# Nanobody substitutions against a bacterial glyoxalase/bleomycin resistance protein/dioxygenase

The target was a bacterial glyoxalase/bleomycin resistance protein/dioxygenase.

Target sequence: MDYKFSHIGIPTTENKNWDGFYEPGKIHYTEFNKDEYSIEWVKFDADSPMPELMRTVPHVAYFVDNMEDALQGKDILVDTFSPAEGVRVAFIKHNGTPVEFMEVKE

Starting nanobody: EVQLVESGGGLVQPGGSLTLSCAASGSIASFFYLAWYRQAPGKKRELVAEISYTGTTVYMDSVKGRFTISRDNAKNSVYLQMNSLRAEDTAVYYCAALLLTDEDTLKKHWGQGTLVTVSS

All structures and binding effects described here were predicted by computation, and none was measured.

## Round 1: Thr105Arg

With Thr105Arg in CDR3, the modelled interface improved. Threonine had rested against target Leu77. Arginine kept that contact and added a salt bridge to target Asp75, which probably outweighed having the target's positively charged Lys93 nearby. Elsewhere, binder Glu50 gained a hydrogen bond to target Ser82, while binder Lys107 drew away from target Ile76. This variant became the template, the best design so far and the basis for further substitutions.

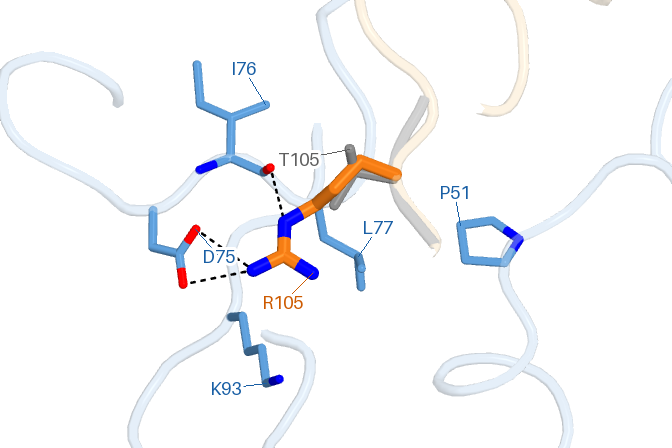
Thr105Arg, with the old side chain gray, the new one orange, and target residues including Asp75, Leu77 and Lys93 blue. Each close-up shows one of several predicted models, with close polar atoms joined by dashes; the text goes by what most predictions agree on, which may be fewer bonds.

## Round 2: Leu106Tyr

Leu106Tyr, also in CDR3, made the modelled interface deteriorate sharply. Leucine had nestled against target Met50, Pro51 and Val78 while its backbone hydrogen-bonded to those of target Leu77 and Asp79. The variant could not be placed reliably, so its contacts were unknown, but a rigid ring with a polar tip may have been too much for this hydrophobic spot. The template kept leucine.

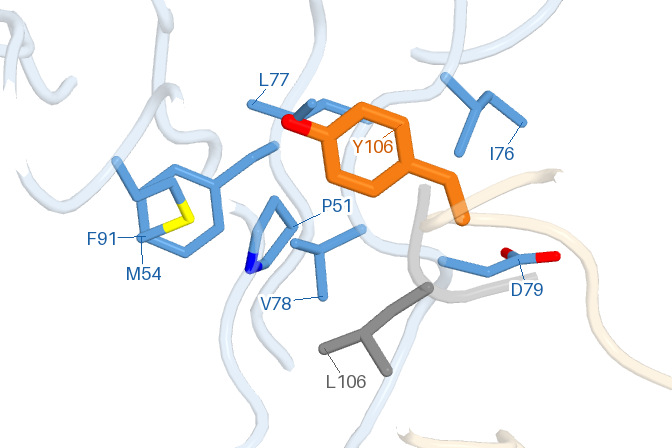
Leu106Tyr laid onto the template's pose, near target Pro51, Leu77, Val78 and Asp79.

## Round 3: Val58Ser and Leu106Pro

When Val58Ser in CDR2 was paired with Leu106Pro, the modelled interface deteriorated severely, and neither was kept. No dependable binding pose emerged. Valine had touched target Ser82, Ala84 and Glu85, and serine offered less nonpolar surface. Proline lacks the amide hydrogen that Leu106 could donate when pairing with the target's backbone, making it the likelier culprit, though it was not tested alone.

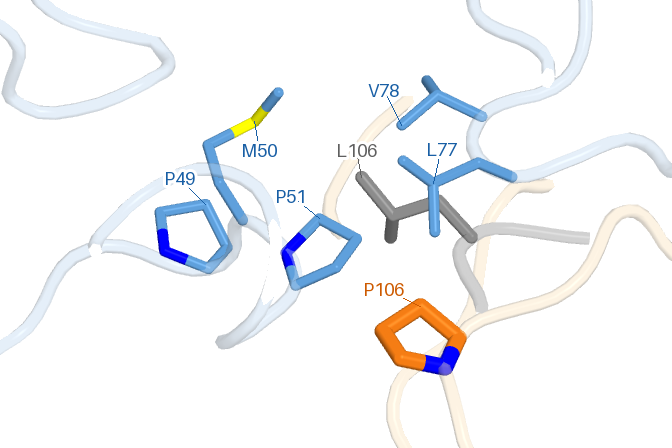
Leu106Pro overlaid on the template's pose, with target Met50, Pro51, Leu77 and Val78.

## Round 4: Asp104Ile and Lys108Gly

The CDR3 pair Asp104Ile and Lys108Gly caused a large deterioration in the modelled interface and was dropped. Aspartate had hydrogen-bonded to the backbone of target Glu52 and Leu53, in a helix. Lysine had lain along target Asp79 and bonded to the backbone of target Thr80. Neither replacement can make side-chain hydrogen bonds, so the loop may have lost anchors on both sides of Leu106, although the variant's placement was too uncertain to confirm this.

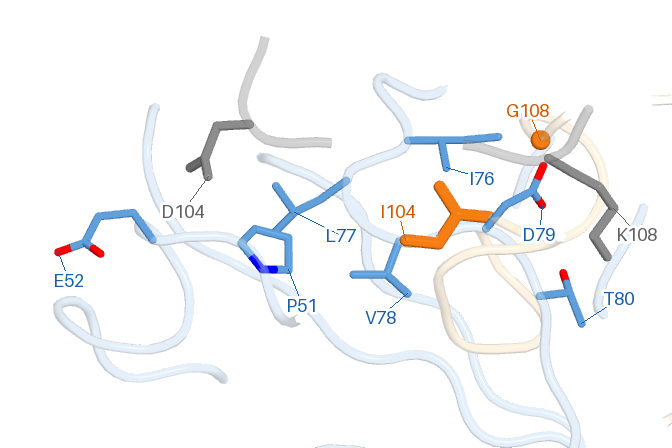
Asp104Ile and Lys108Gly superposed on the template's pose, beside target Pro51, Glu52, Asp79 and Thr80.

## Round 5: Leu100Ile and Lys107Pro

After Leu100Ile and Lys107Pro in CDR3, the modelled interface deteriorated greatly, leaving no trustworthy pose. Leu100 had leaned on target Pro51, and Lys107 had only grazed target Ile76. Such modest contacts hardly explained the loss. Proline might instead have distorted the backbone next to binder Leu106. The template stayed as it was.

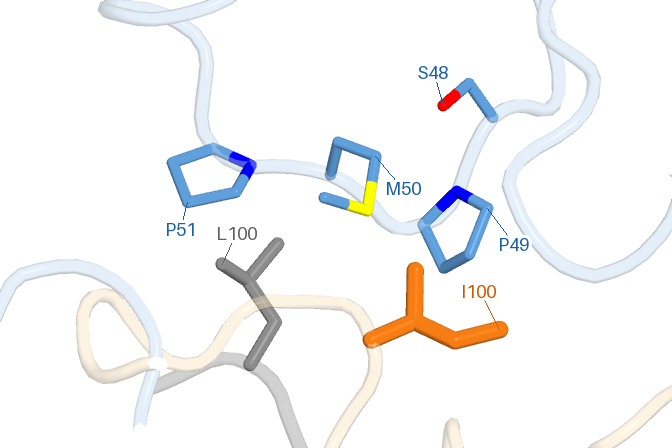
Leu100Ile laid onto the template's pose, next to target Ser48, Pro49, Met50 and Pro51.

## Round 6: Glu50Ile and Leu106Met

Glu50Ile in CDR2 came with Leu106Met, and the modelled interface deteriorated markedly. Glutamate had contacted target Phe81 and hydrogen-bonded to both the backbone and side chain of target Ser82. Isoleucine merely brushed that serine, and binder Val58 lost contact with it. Methionine preserved leucine's contacts and backbone bonds and also reached target Pro49. The missing polar bonds therefore seemed the better explanation, though a cost from methionine remained possible. Both substitutions were discarded.

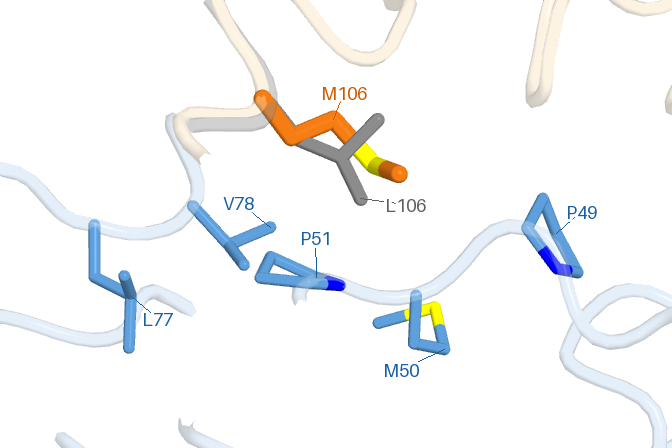
Leu106Met among target Pro49, Met50, Pro51, Leu77 and Val78.

## Round 7: Leu98Asn and Arg105Tyr

Combining Leu98Asn and Arg105Tyr in CDR3 made the modelled interface deteriorate steeply, so the template was retained. The variant had no reliable placement. Leucine had covered target Asp79 and Phe81, and polar asparagine was presumably a poorer partner for the aromatic ring. Tyrosine could not reproduce arginine's salt bridge to target Asp75. Either or both could have contributed.

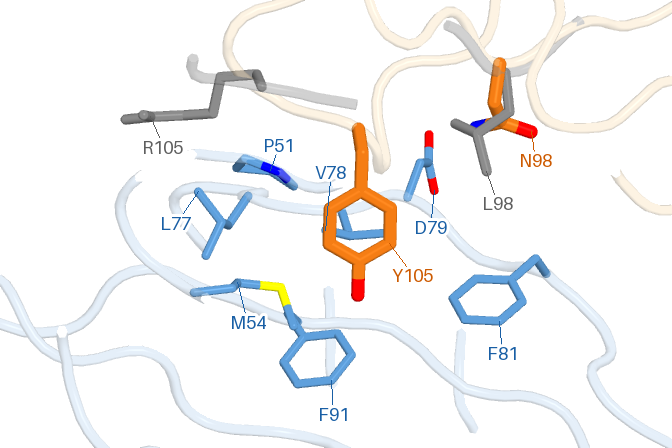
Leu98Asn and Arg105Tyr overlaid on the template's pose, near target Leu77, Asp79 and Phe81.

## Round 8: Tyr53Phe and Thr54Val

With Tyr53Phe and Thr54Val in CDR2, the modelled interface improved, and both entered the template. Phenylalanine kept tyrosine's contacts with target Pro24, Lys26 and Pro49. Valine touched target Glu23, as threonine had, and additionally met Pro24 in the same helix. Binder Tyr33 also gained contact with target Ser82. Each substitution removed a hydroxyl, which plausibly suited the nonpolar proline rings, but their contributions were not separated.

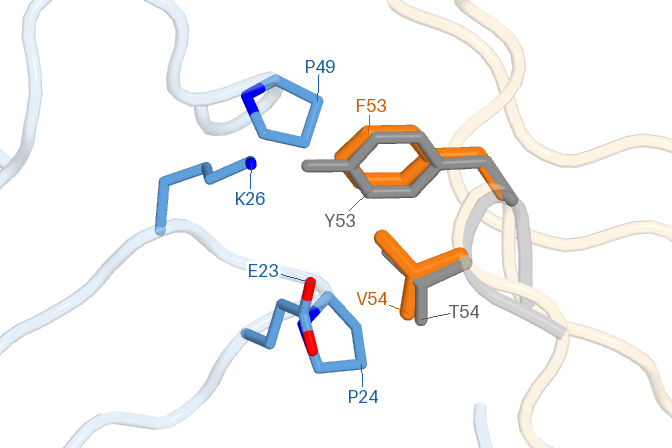
Tyr53Phe and Thr54Val beside target Glu23, Pro24, Lys26 and Pro49.

## Round 9: Phe31Ala and Phe53Asn

Phe31Ala in CDR1, together with Phe53Asn, improved the modelled interface. Neither residue at binder position 31 contacted the target consistently. Asparagine gave up the ring's contacts with target Lys26 and Pro49, but stayed against Pro24 and formed a hydrogen bond to its backbone. That bond may have been worth more than broad aromatic coverage, although alanine could have helped indirectly. Both were carried forward.

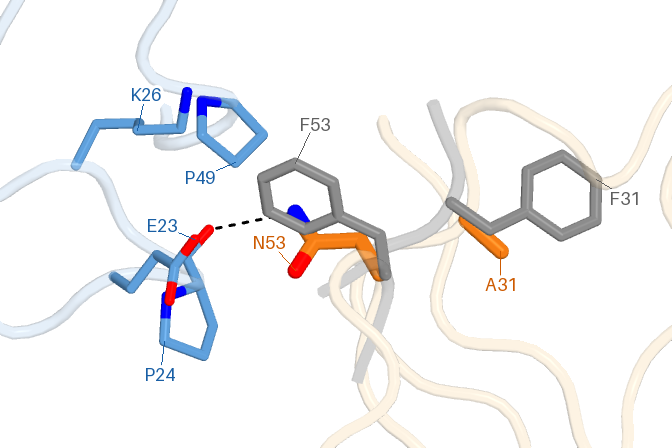
Phe31Ala and Phe53Asn, shown with target Glu23, Pro24, Lys26 and Pro49.

## Round 10: Phe32Ser and Asp104Ser

Phe32Ser in CDR1 and Asp104Ser led to a major deterioration of the modelled interface, and neither was adopted. Phe32 had bridged separate stretches of the target through Pro24, Pro49, Met50 and Phe81, a span that serine was probably too small to fill. The other serine may have been a weak substitute for aspartate at the backbone of target Glu52 and Leu53. Without a credible pose, the new contacts could not be assessed.

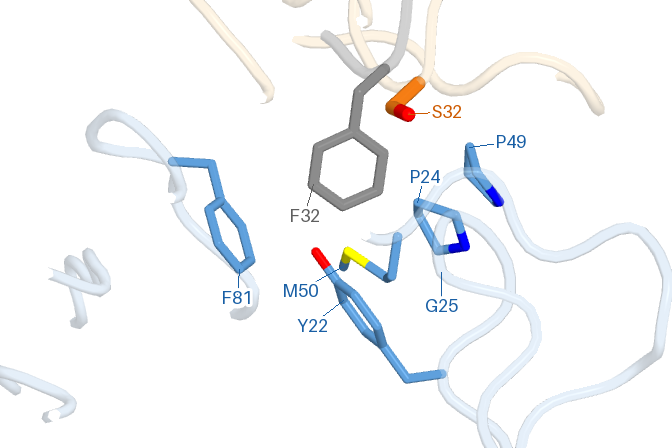
Phe32Ser with target residues including Pro24, Pro49, Met50 and Phe81.

## Round 11: Tyr33Asp and Val54Tyr

On introducing Tyr33Asp in CDR1 and Val54Tyr, the modelled interface deteriorated heavily, with no convincing pose. Tyr33 had hydrogen-bonded to target Tyr22 and the backbone of target Ser82 while lying against Phe81. Aspartate likely fell short of those partners and put a charge beside an aromatic ring. Tyrosine at position 54 might also have crowded target Glu23 and Pro24. The template was unchanged.

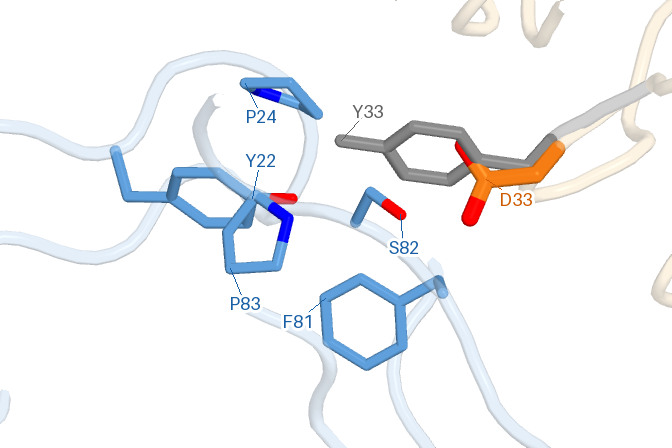
Tyr33Asp superposed on the template's pose, near target Tyr22, Phe81 and Ser82.

## Round 12: Val54Ala and Leu100Asn

Val54Ala and Leu100Asn left the modelled interface about the same and were not carried forward. Alanine still reached target Glu23 and Pro24, suggesting that a small nonpolar group sufficed. Asparagine lost leucine's contact with target Pro51 and only skimmed Pro49, while binder Phe32 picked up target Gly25. The Leu100 contact thus appeared dispensable.

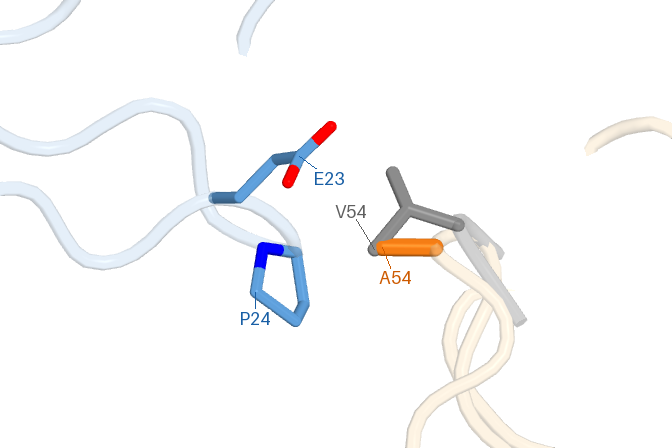
Val54Ala next to target Glu23 and Pro24.

## Round 13: Phe32Tyr and Asn53Phe

With Phe32Tyr and Asn53Phe, the modelled interface deteriorated, and the template stood. Tyr32 touched the same target residues as Phe32. Phenylalanine at position 53 regained target Lys26 and Pro49 but lost Pro24, including the backbone hydrogen bond. Binder Tyr33 and Glu50 each also lost a hydrogen bond to target Ser82, although Glu50 gained packing there. The result fitted a preference for Asn53, but the added hydroxyl at position 32 could have shared responsibility.

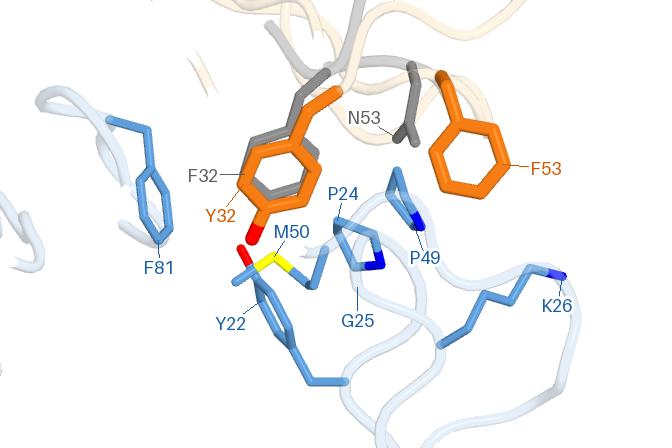
Phe32Tyr and Asn53Phe amid target Pro24, Lys26, Pro49, Met50 and Phe81.

## Round 14: Phe32Ser and Ser52Val

Phe32Ser, this time with Ser52Val in CDR2, made the modelled interface deteriorate drastically. The variant could not be positioned with confidence and was set aside. Ser52 had sat against target Pro24, where branched valine might have fitted poorly. Since both variants containing Phe32Ser fared so badly, losing the ring was a likely common cause, though neither isolated it.

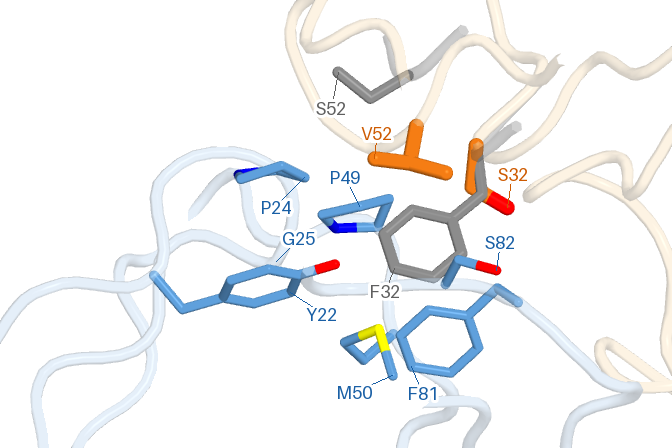
Phe32Ser and Ser52Val laid onto the template's pose, with target Pro24, Pro49, Met50 and Phe81.

## Round 15: Leu100Glu and Lys108Gln

After Leu100Glu and Lys108Gln, the modelled interface was essentially unchanged, so the template remained. Glutamate left target Pro51 and scarcely reached Pro49. Glutamine stayed against target Asp79 but lost lysine's bond to the Thr80 backbone. Meanwhile, binder framework residue Asp61 gained a salt bridge to target Lys105, and binder Val58 lost target Glu85. The lost contacts were presumably minor or offset.

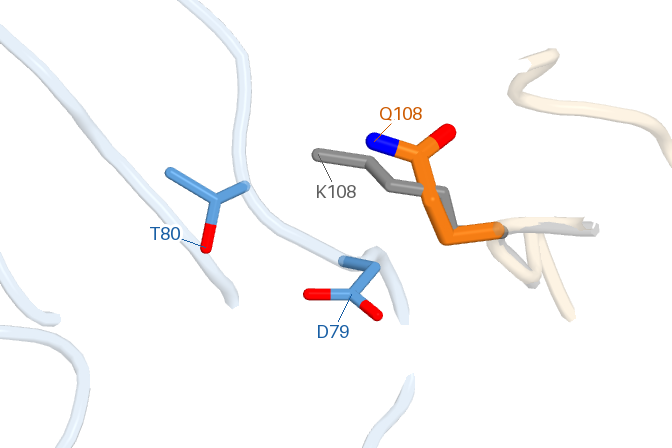
Lys108Gln alongside target Asp79 and Thr80.

## Round 16: Ser52Ala and Leu100Gly

With Ser52Ala and Leu100Gly, the modelled interface held roughly steady, and neither joined the template. Alanine maintained serine's contact with target Pro24, suggesting that the hydroxyl was unnecessary. Glycine gave up target Pro51 and found no consistent partner. Binder Phe32 gained contact with target Gly25, while binder Val58 lost target Glu85.

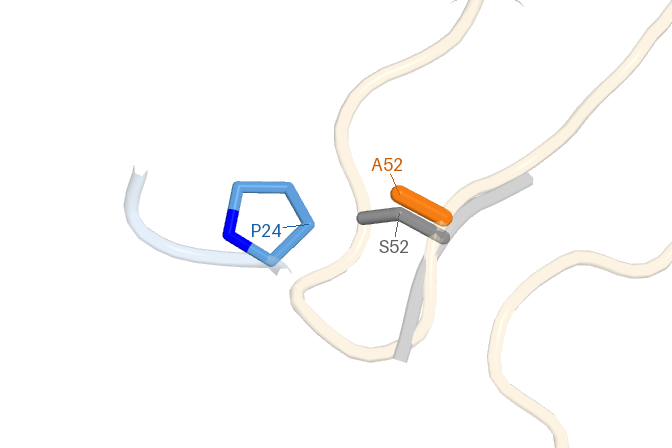
Ser52Ala beside target Pro24.

## The final design and what the predictions favor

The best design was the template from round 9, carrying Phe31Ala, Tyr53Asn, Thr54Val and Thr105Arg. Its modelled interface was greatly improved over the start and was predicted with confidence.

Final nanobody: EVQLVESGGGLVQPGGSLTLSCAASGSIASAFYLAWYRQAPGKKRELVAEISNVGTTVYMDSVKGRFTISRDNAKNSVYLQMNSLRAEDTAVYYCAALLLTDEDRLKKHWGQGTLVTVSS

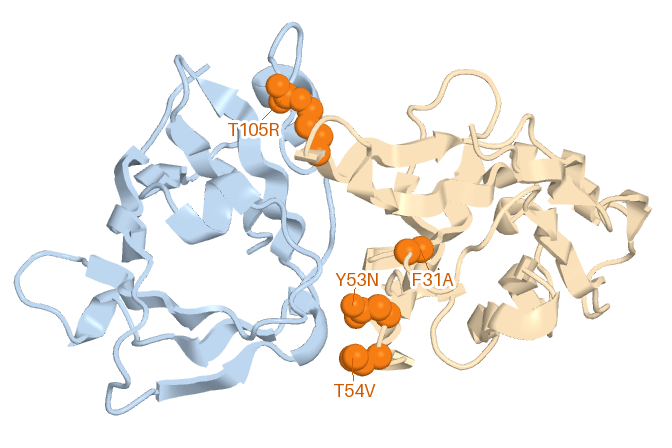
The whole final complex, with the target pale blue, the binder pale orange, and side chains that differ from the start as orange spheres.

In CDR3, the predictions favor leucine at binder position 106, with its backbone paired to target Leu77 and Asp79. Around it, they favor Arg105 reaching target Asp75, Asp104 accepting backbone hydrogen bonds, and nonpolar Leu98 against target Phe81. Only arginine's benefit was shown by a single substitution that improved the design.

In CDR1 and CDR2, they favor aromatic Phe32 and Tyr33 around target Phe81, with Glu50 bonding to target Ser82. Near target Pro24, the preferred binder residues are compact: serine or alanine at 52, hydrogen-bonding asparagine at 53, and valine or alanine at 54. Binder position 100 appears permissive, and 108 seems to accept glutamine.

The predictions argue against tyrosine at binder position 106. On the less direct evidence of paired substitutions, they also disfavor proline at 106 or 107, small polar replacements for the rings at 32 and 33, and hydrophobic replacements for the carboxylates at 50 and 104.